Biochemist: The target is elongation factor 1-beta from Cuniculiplasma, possibly one domain of it: MADVAITFSVLPEESDSDLNQMSEKIKGSLKDQCRISNLEIKEIAFGLKKISLEVVVRDDEGQQDKIEEILRGISGVGQVDAEDMSLV

The starting nanobody, numbered sequentially along its chain, is: QVKLEESGGGLVQAGGSLRLSCAASERTVSNYAMAWFRQAPGAEREFVAVIGSNGKLTYYADSVKGRFTISRDNAKVTVYLQMNNLKREDTAVYFCAVQVGKSLRLYPEDFDYWGQGTQVTVSS

In silico complex, binder last:
Amino acid sequence: MADVAITFSVLPEESDSDLNQMSEKIKGSLKDQCRISNLEIKEIAFGLKKISLEVVVRDDEGQQDKIEEILRGISGVGQVDAEDMSLV
Amino acid sequence: QVKLEESGGGLVQAGGSLRLSCAASERTVSNYAMAWFRQAPGAEREFVAVIGSNGKLTYYADSVKGRFTISRDNAKVTVYLQMNNLKREDTAVYFCAVQVGKSLRLYPEDFDYWGQGTQVTVSS
């Protein structure tokens, strides 16, 4: 069974949100669900920032949706998009 | 083809309020971020506010934060801009815009569909 890397963009509800705190919430929420291979805070425009999150999961049906549901459930998260998926 | 129609503009005294509406012709617009931009005479079009598809993400330009509120009604495929405590520098044509199929960016060139604009004039 192959693993896949999925890259998510995680944007806060408000532009002045504490993204370091949100990053820690993400790590806690995914601790027993998947491996986080990368987590970065990136600028998107005009001083606005997002979290770029790469996770590794088994290539099973529904894994992306499960991770998205967990991320969208974190307090302060406004939008989650899956941007890329590749075999590892 | 997505069409966007703004309404609610007009003349208002400083300190007053207006509510702008923007209705979309296609139900699929409810899946995308919608934004308001404005353009004063002789200026470039500037970002005012954006709302994500599910309504949880709301970002505002610093010049309007605390005074303007963006909201949406996906059943009506409509975005609103409640403008309170209006100032003379808020005088502009206000445009509704939609960004399709990519990570959120707030430059005008990143938006795919635009309305015709509605004039807001704030008098002293």
């Amino acid at each position: 069974m192959a693993d896949v890397a999925i890259t998510f963009s995680v944007l806060p509800e408000e532009s002045d949100s504490d993204l370091n705190q949100m990053s820690e919430k993400i790590k806690g929420s995914l601790k027993d669900q998947c491996r986080i291979s990368n987590l970065e805070i990136k600028e998107i425009a005009f001083g606005l920032k997002k979290i770029s999150l790469e996770v590794v999961v088994r290539d099973d049906e529904g894994q992306q949706d499960k991770i998205e549901e967990i991320l969208r459930g974190i307090s302060g998260v406004g939008q989650v998009d899956a941007e890329d998926m590749s075999l590892v | 083809q997505v069409k966007l129609e703004e309404s609610g503009g007009g003349l208002v005294q400083a300190g007053g309020s207006l509510r702008l509406s923007c209705a979309a012709s296609e139900r699929t617009v409810s899946n995308y971020a919608m934004a308001w931009f404005r353009q004063a005479p002789g200026a470039e079009r500037e970002f005012v506010a954006v709302i994500g598809s599910n309504g949880k993400l709301t970002y505002y330009a610093d010049s309007v934060k605390g005074r303007f509120t963006i909201s949406r009604d996906n059943a009506k495929v409509t975005v609103y801009l409640q403008m309170n405590n209006l100032k003379r520098e808020d005088t502009a044509v206000y445009f509704c815009a939609v960004q399709v199929g990519k990570s959120l960016r707030l430059y005008p060139e990143d938006f795919d569909y635009w309305g015709q604009g509605t004039q807001v004039t704030v008098s002293s």

Structural biologist: Every structure here, and every gain, loss or neutral effect, is computed rather than measured.

Biochemist: Would Thr58Arg + Tyr59Thr, in CDR2, be a step backward for this binder?

Structural biologist: No, a large predicted step forward, and it becomes the template for further mutations. Binder Tyr59 lies against target Leu11, Pro12, Glu14, Ser15 and Leu48 and hydrogen-bonds to the Pro12 backbone; threonine keeps only Leu48. Arg58 preserves a backbone-to-backbone hydrogen bond with target Glu13. Binder Lys56 loses its Glu13 salt bridge, and Leu106 its Leu48 contact. These losses don't explain the gain.

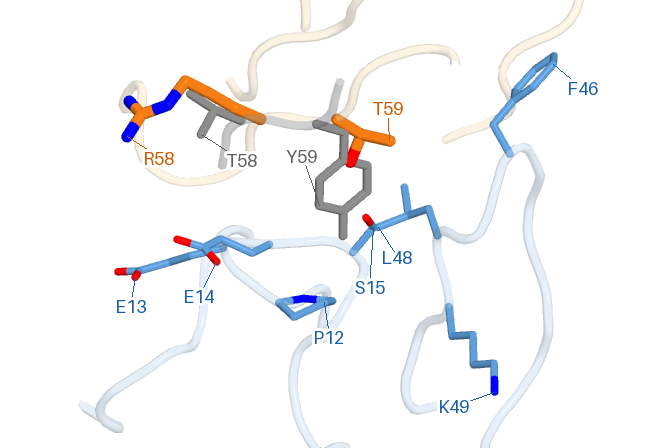
Thr58Arg + Tyr59Thr near target Pro12, Glu13, Ser15 and Leu48, with old side chains gray, new ones orange and target residues blue. Only one of the repeated predictions is pictured each time, with dashes for its possible hydrogen bonds; the text counts only contacts that most of the models share.

Biochemist: Would Lys102Gln + Ser103Tyr, in CDR3, make the binder better?

Structural biologist: Probably not; it looks far worse. In the template, Lys102 rests against target Glu83, and Ser103 hydrogen-bonds to target Lys50 and Glu83. The variant can't be placed reliably. Losing a positive charge beside glutamate, or crowding this polar patch with a ring, could be responsible.

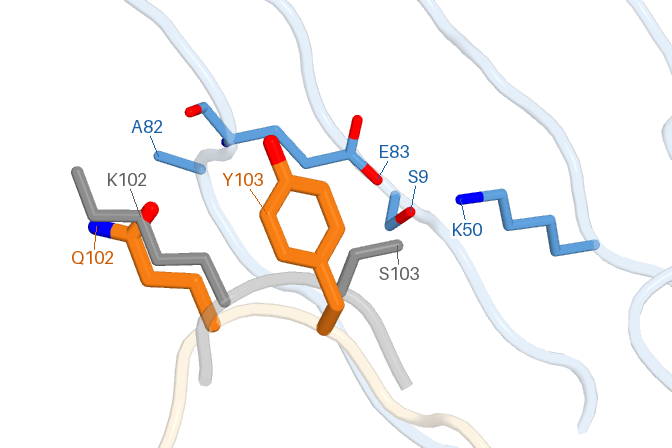
Lys102Gln + Ser103Tyr beside target Ser9, Lys50, Ala82 and Glu83.

Biochemist: Is Thr59Asn + Arg105Lys + Tyr107Pro an upgrade?

Structural biologist: No, a predicted downgrade. Binder position 59 trades packing against target Leu48 for a hydrogen bond to Ser15. In CDR3, position 105 only grazes target Ile44 either way, while 107 brushes Ala45 and, as proline, Phe46 too. The lost nonpolar contact may matter, or proline may constrain the loop unfavorably.

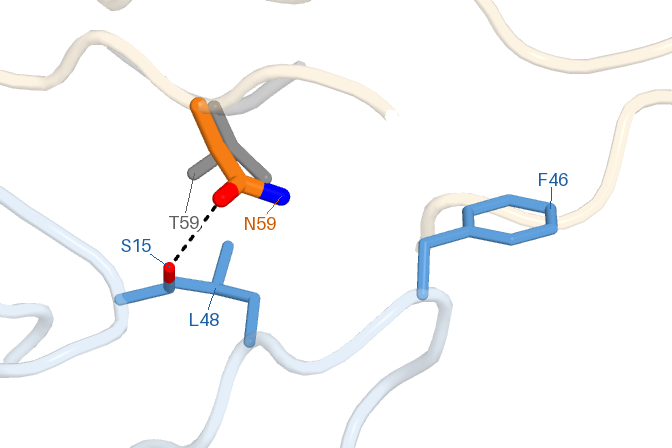
Thr59Asn with target Ser15, Phe46 and Leu48.

Biochemist: If you tried Thr59Val + Arg105Leu, what outcome for binding would you anticipate?

Structural biologist: A predicted decline. Valine resembles threonine without the hydroxyl and still meets target Leu48. Leu105 loses arginine's faint touch on target Ile44, and binder Leu57 comes off target Leu11. That lost hydrophobic contact may contribute, but neither mutation can be singled out.

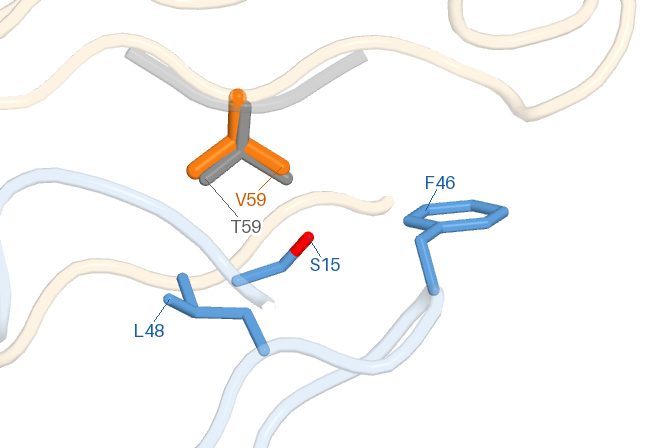
Thr59Val with target Ser15, Phe46 and Leu48.

Biochemist: Would Leu57Ile + Thr59Tyr be a step backward?

Structural biologist: Yes, modelled binding worsens. Ile57 keeps leucine's contacts with target Leu11 and Gly78. The restored tyrosine reaches beyond target Leu48 to Leu11, Ser15, Ile44 and the Pro12 backbone. Binder Leu106 gains a backbone bond with target Ile44, and framework Phe47 shifts from target Phe46 to Leu48. However, binder Lys56 and Arg58 both lose contacts with target Glu13, which may outweigh the additions.

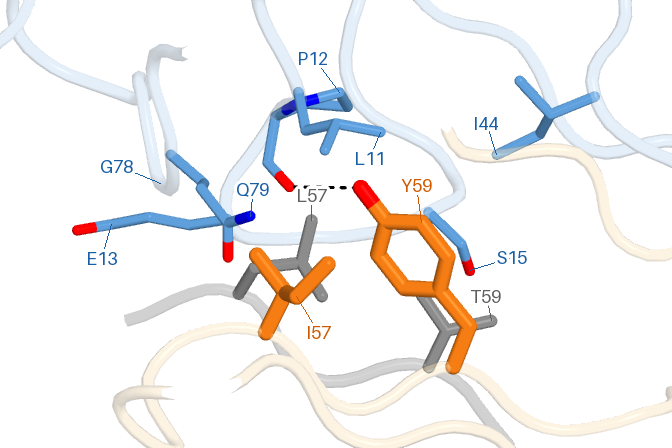
Leu57Ile + Thr59Tyr amid target Leu11, Pro12, Glu13, Ser15, Ile44 and Gly78.

Biochemist: Would Ser53Lys + Ser103Asn + Pro108Glu make the binder better?

Structural biologist: Probably, yes; it is predicted to improve and becomes the template. In CDR2, Ser53 hardly reaches target Gln79, whereas lysine lies against it, makes a backbone hydrogen bond to it and forms a salt bridge with Asp81, despite the target's positive Arg72 nearby. Asn103 keeps the hydrogen bond to target Lys50 but drops the one to Glu83. Binder position 108 has no lasting contact either way. Lys53 is a plausible contributor, though it isn't isolated.

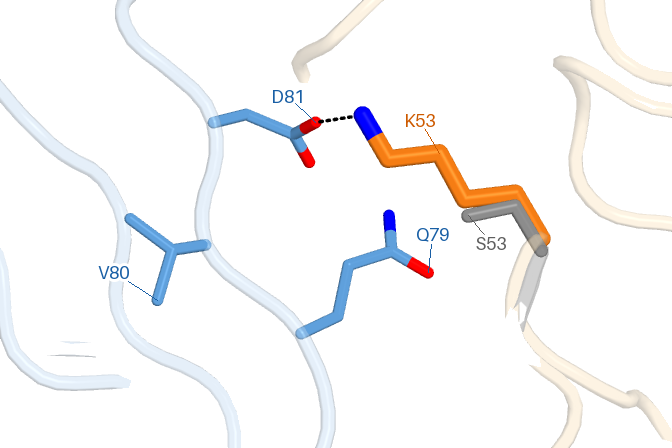
Ser53Lys beside target Gln79, Val80 and Asp81.

Biochemist: Is Lys56Val + Arg105Gln an upgrade?

Structural biologist: No, a severe predicted downgrade, with no dependable bound structure. In the template's CDR2, Lys56 sits against target Glu13 and Gly78, pairs its charge with Glu13 and hydrogen-bonds to the Val77 backbone. Valine's short, nonpolar side chain can make neither polar interaction. Since binder Arg105 only skims target Ile44, I suspect the loss of lysine more.

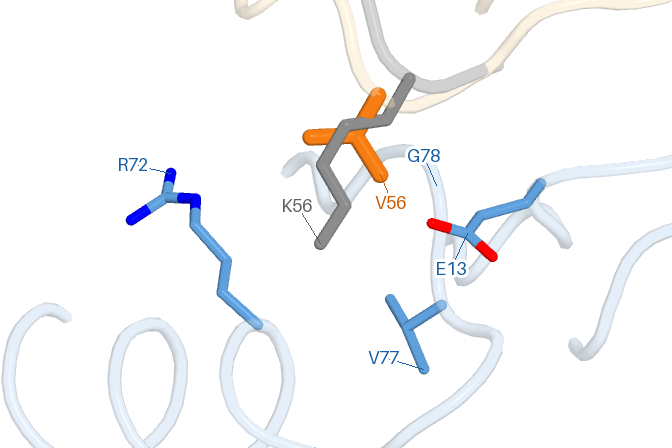
Lys56Val with target Glu13, Arg72, Val77 and Gly78.

Biochemist: What would you anticipate for binding with Lys53Asn + Leu57Asn?

Structural biologist: A large computed decline. Template Lys53 engages target Gln79 and Asp81, while Leu57 covers target Leu11, Gly78 and Gln79. The variant's placement is uncertain, but one mutation removes Asp81's charge partner and the other puts a polar amide where a hydrophobic side chain fits. Either could be costly.

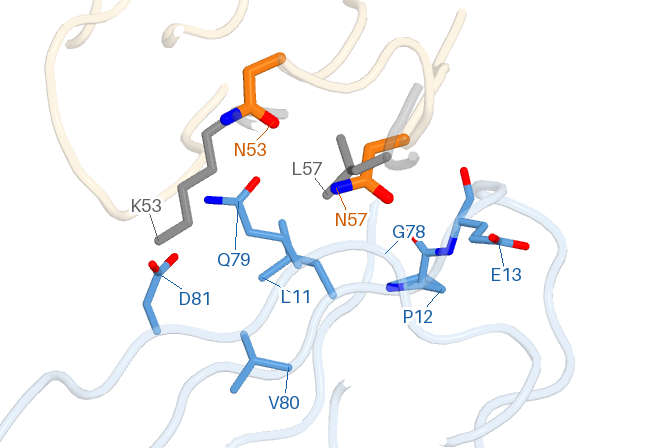
Lys53Asn + Leu57Asn near target Leu11, Gly78, Gln79 and Asp81.

Biochemist: Would Lys56Arg + Asn103Ser set the binder back?

Structural biologist: Yes, predicted binding worsens. Arg56 retains the salt bridge to target Glu13, the Val77 backbone bond and the Gly78 contact, but no longer packs against Glu13. Binder position 103 switches its hydrogen bond from target Lys50 to Glu83. Binder Lys53 is also no longer close to target Arg72, which ought to help, so the contacts give no clear explanation.

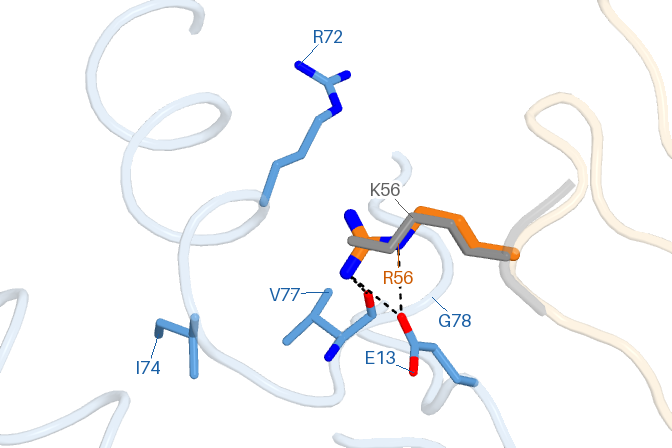
Lys56Arg with target Glu13, Arg72, Val77 and Gly78.

Biochemist: Would Asn54His + Arg105Gln improve the binder?

Structural biologist: Probably, yes; it looks better and becomes the template. In CDR2, Asn54 hydrogen-bonds to the target's Gly78 backbone. Histidine instead hydrogen-bonds to Arg72 and rests against Arg72 and Gln79, a setting that suits a flat, polar ring. The like-charge approach of binder Lys53 to Arg72 also disappears. Gln105 grazes target Ile44 as arginine does, and its presence here strengthens the suspicion against Lys56Val earlier.

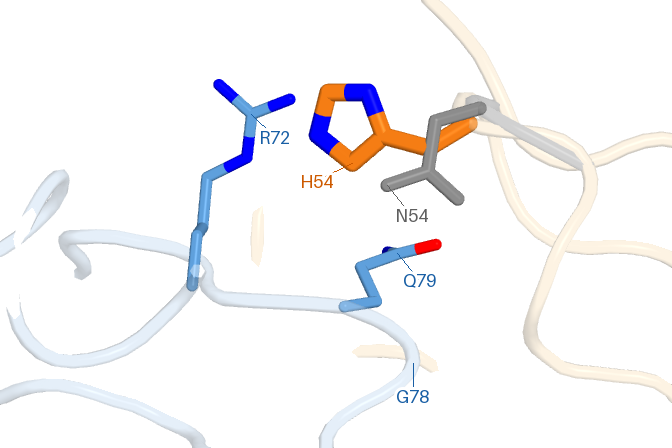
Asn54His beside target Arg72, Gly78 and Gln79.

Biochemist: Is His54Asn + Asn103Ser an upgrade?

Structural biologist: No, a computed downgrade. Binder position 54 gives up target Arg72 and Gln79 and returns to the Gly78 backbone. Ser103 keeps asparagine's contacts with target Lys50 and Glu83 and even adds a hydrogen bond to Glu83. That points toward the loss of histidine, although Asn103Ser now appears in two poorer variants and may share the blame.

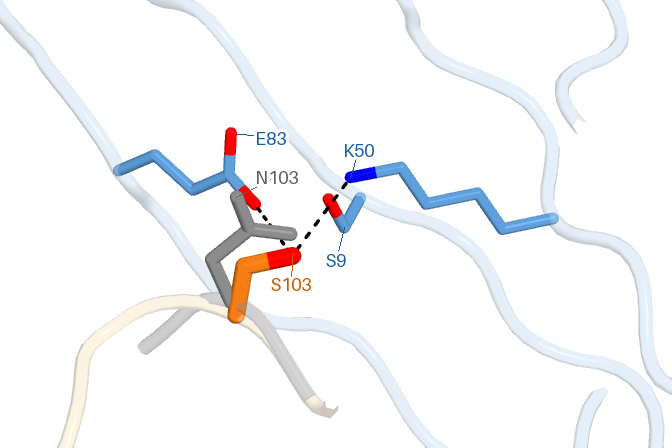
Asn103Ser with target Ser9, Lys50 and Glu83.

Biochemist: If you tried His54Tyr + Asn103Tyr + Tyr107Ile, what would you anticipate?

Structural biologist: A decline in predicted binding. Tyr54 still lies against target Arg72 and Gln79 but lacks histidine's hydrogen bond. Tyr103 contacts target Asp81 and Glu83 while losing the bond to Lys50. Ile107 gives up tyrosine's packing against target Ala45. Bulk seems a poor substitute for those hydrogen bonds, though the effects can't be separated.

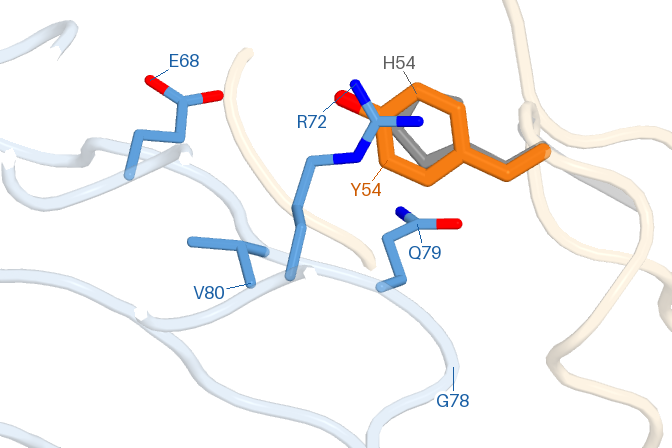
His54Tyr near target Glu68, Arg72 and Gln79.

Biochemist: Would Lys56Val + Leu57Phe be a step backward?

Structural biologist: Yes, modelled binding worsens sharply, and no trustworthy complex emerges. Template Lys56 lies along target Glu13 and Gly78, with Leu57 against target Leu11, Gly78 and Gln79. Valine again removes reach and charge beside a glutamate, and phenylalanine may be too bulky. This trial can't show whether phenylalanine alone would be tolerated.

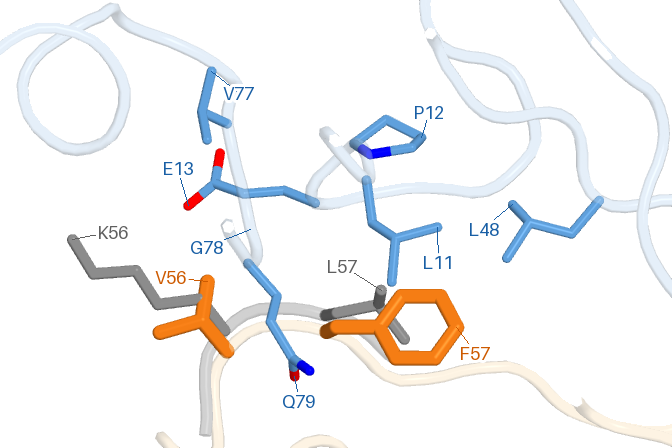
Lys56Val + Leu57Phe near target Leu11, Glu13, Gly78 and Gln79.

Biochemist: Would Leu57Ile + Thr59Ile + Leu106Glu make the binder better?

Structural biologist: Probably not; it looks far worse and has no reliable placement. In the template's CDR3, Leu106 nestles against target Ile44, Ala45, Phe46 and Leu48, a hydrophobic patch where burying glutamate should be expensive. That is my leading inference, but the isoleucines also reshape binder position 57, against target Leu11, and position 59, which here only brushes target Ser15, Phe46 and Leu48.

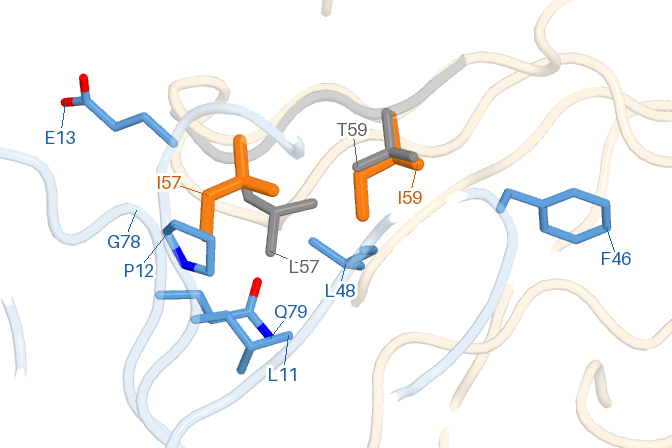
Leu57Ile + Thr59Ile laid onto the template's pose, near target Leu11, Phe46, Leu48 and Gly78.

Biochemist: Is Asn31Thr + Val100Leu an upgrade?

Structural biologist: No, more of a predicted sidegrade, so the template stays. Neither position 31 in CDR1 nor 100 in CDR3 touches the target consistently, before or after, which fits a neutral result. Binder Lys53 gains a hydrogen bond to the target's Val80 backbone without evident benefit.

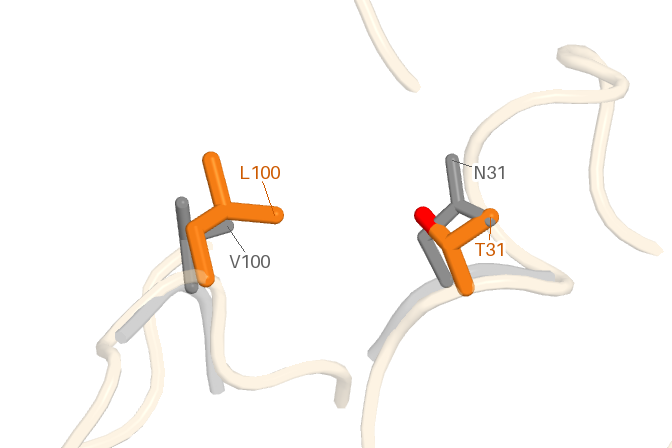
Asn31Thr + Val100Leu, with no target residue close enough to be drawn.

Biochemist: What outcome would you anticipate from His54Gln + Asn103Lys + Gln105Val?

Structural biologist: A steep predicted decline, with the bound arrangement left unresolved. Glutamine removes the binder's ring from target Arg72 and Gln79. Template Asn103 hydrogen-bonds to target Lys50, so a lysine there might be repelled, even with Glu83 nearby. Binder Gln105 has only a glancing contact with target Ile44, making that mutation a less obvious suspect.

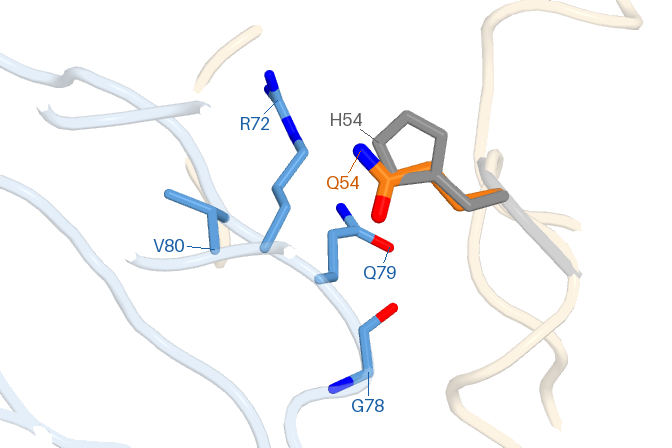
His54Gln beside target Arg72, Gly78, Gln79 and Val80.

Biochemist: Would Gly52Arg + Leu57Pro be a step backward?

Structural biologist: Yes, expected binding worsens greatly, and the binder finds no convincing position. Template Gly52, in CDR2, just reaches target Gln79, and there may be no room for arginine. Proline would probably sacrifice Leu57's packing against target Leu11, Gly78 and Gln79, and could distort the neighboring backbone bond between binder Arg58 and target Glu13.

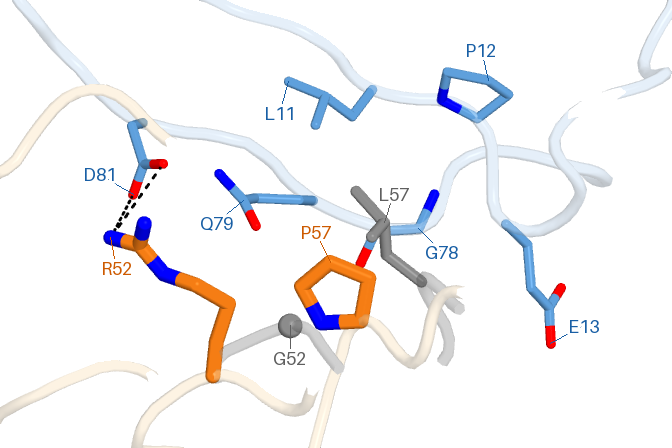
Gly52Arg + Leu57Pro near target Leu11, Glu13, Gly78, Gln79 and Asp81.

Biochemist: Which design comes out best overall?

Structural biologist: The template carrying Ser53Lys + Asn54His + Thr58Arg + Tyr59Thr + Ser103Asn + Arg105Gln + Pro108Glu. It is predicted to be far better than the start, with a confidently modelled interface: QVKLEESGGGLVQAGGSLRLSCAASERTVSNYAMAWFRQAPGAEREFVAVIGKHGKLRTYADSVKGRFTISRDNAKVTVYLQMNNLKREDTAVYFCAVQVGKNLQLYEEDFDYWGQGTQVTVSS

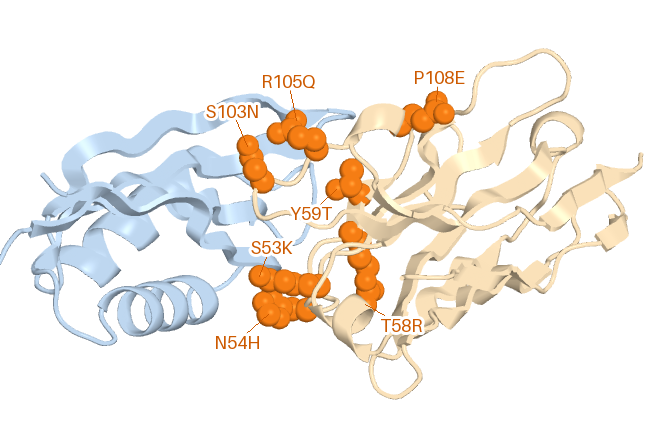
The whole final complex, with the target pale blue, the binder pale orange and side chains that differ from the start as orange spheres.

Biochemist: So what does this target want from a binder?

Structural biologist: The predictions favor an interface carried by CDR2 and CDR3, though the mutations come in groups, so individual preferences are inferences. In CDR2, they favor lysine at 53 to pair with target Asp81, histidine at 54 to pack and hydrogen-bond at Arg72, lysine at 56 alongside Glu13, and leucine at 57 against Leu11, Gly78 and Gln79. Binder Arg58, whose backbone bonds to target Glu13, is favored together with a small threonine at 59.

In CDR3, they favor a compact hydrogen-bonding residue, asparagine, at 103 facing target Lys50 and Glu83. Nonpolar and aromatic side chains do the rest: binder Leu104 on target Leu11, and binder Leu106, Tyr107 and framework Phe47 over the target patch of Ile44, Ala45, Phe46 and Leu48.

The predictions disfavor variants with valine at binder position 56, asparagine or proline at 57, tyrosine or lysine at 103, or glutamate at 106. Extra contact alone isn't favored either: tyrosine at 59 touches more of the target than threonine, yet the designs carrying it fare worse.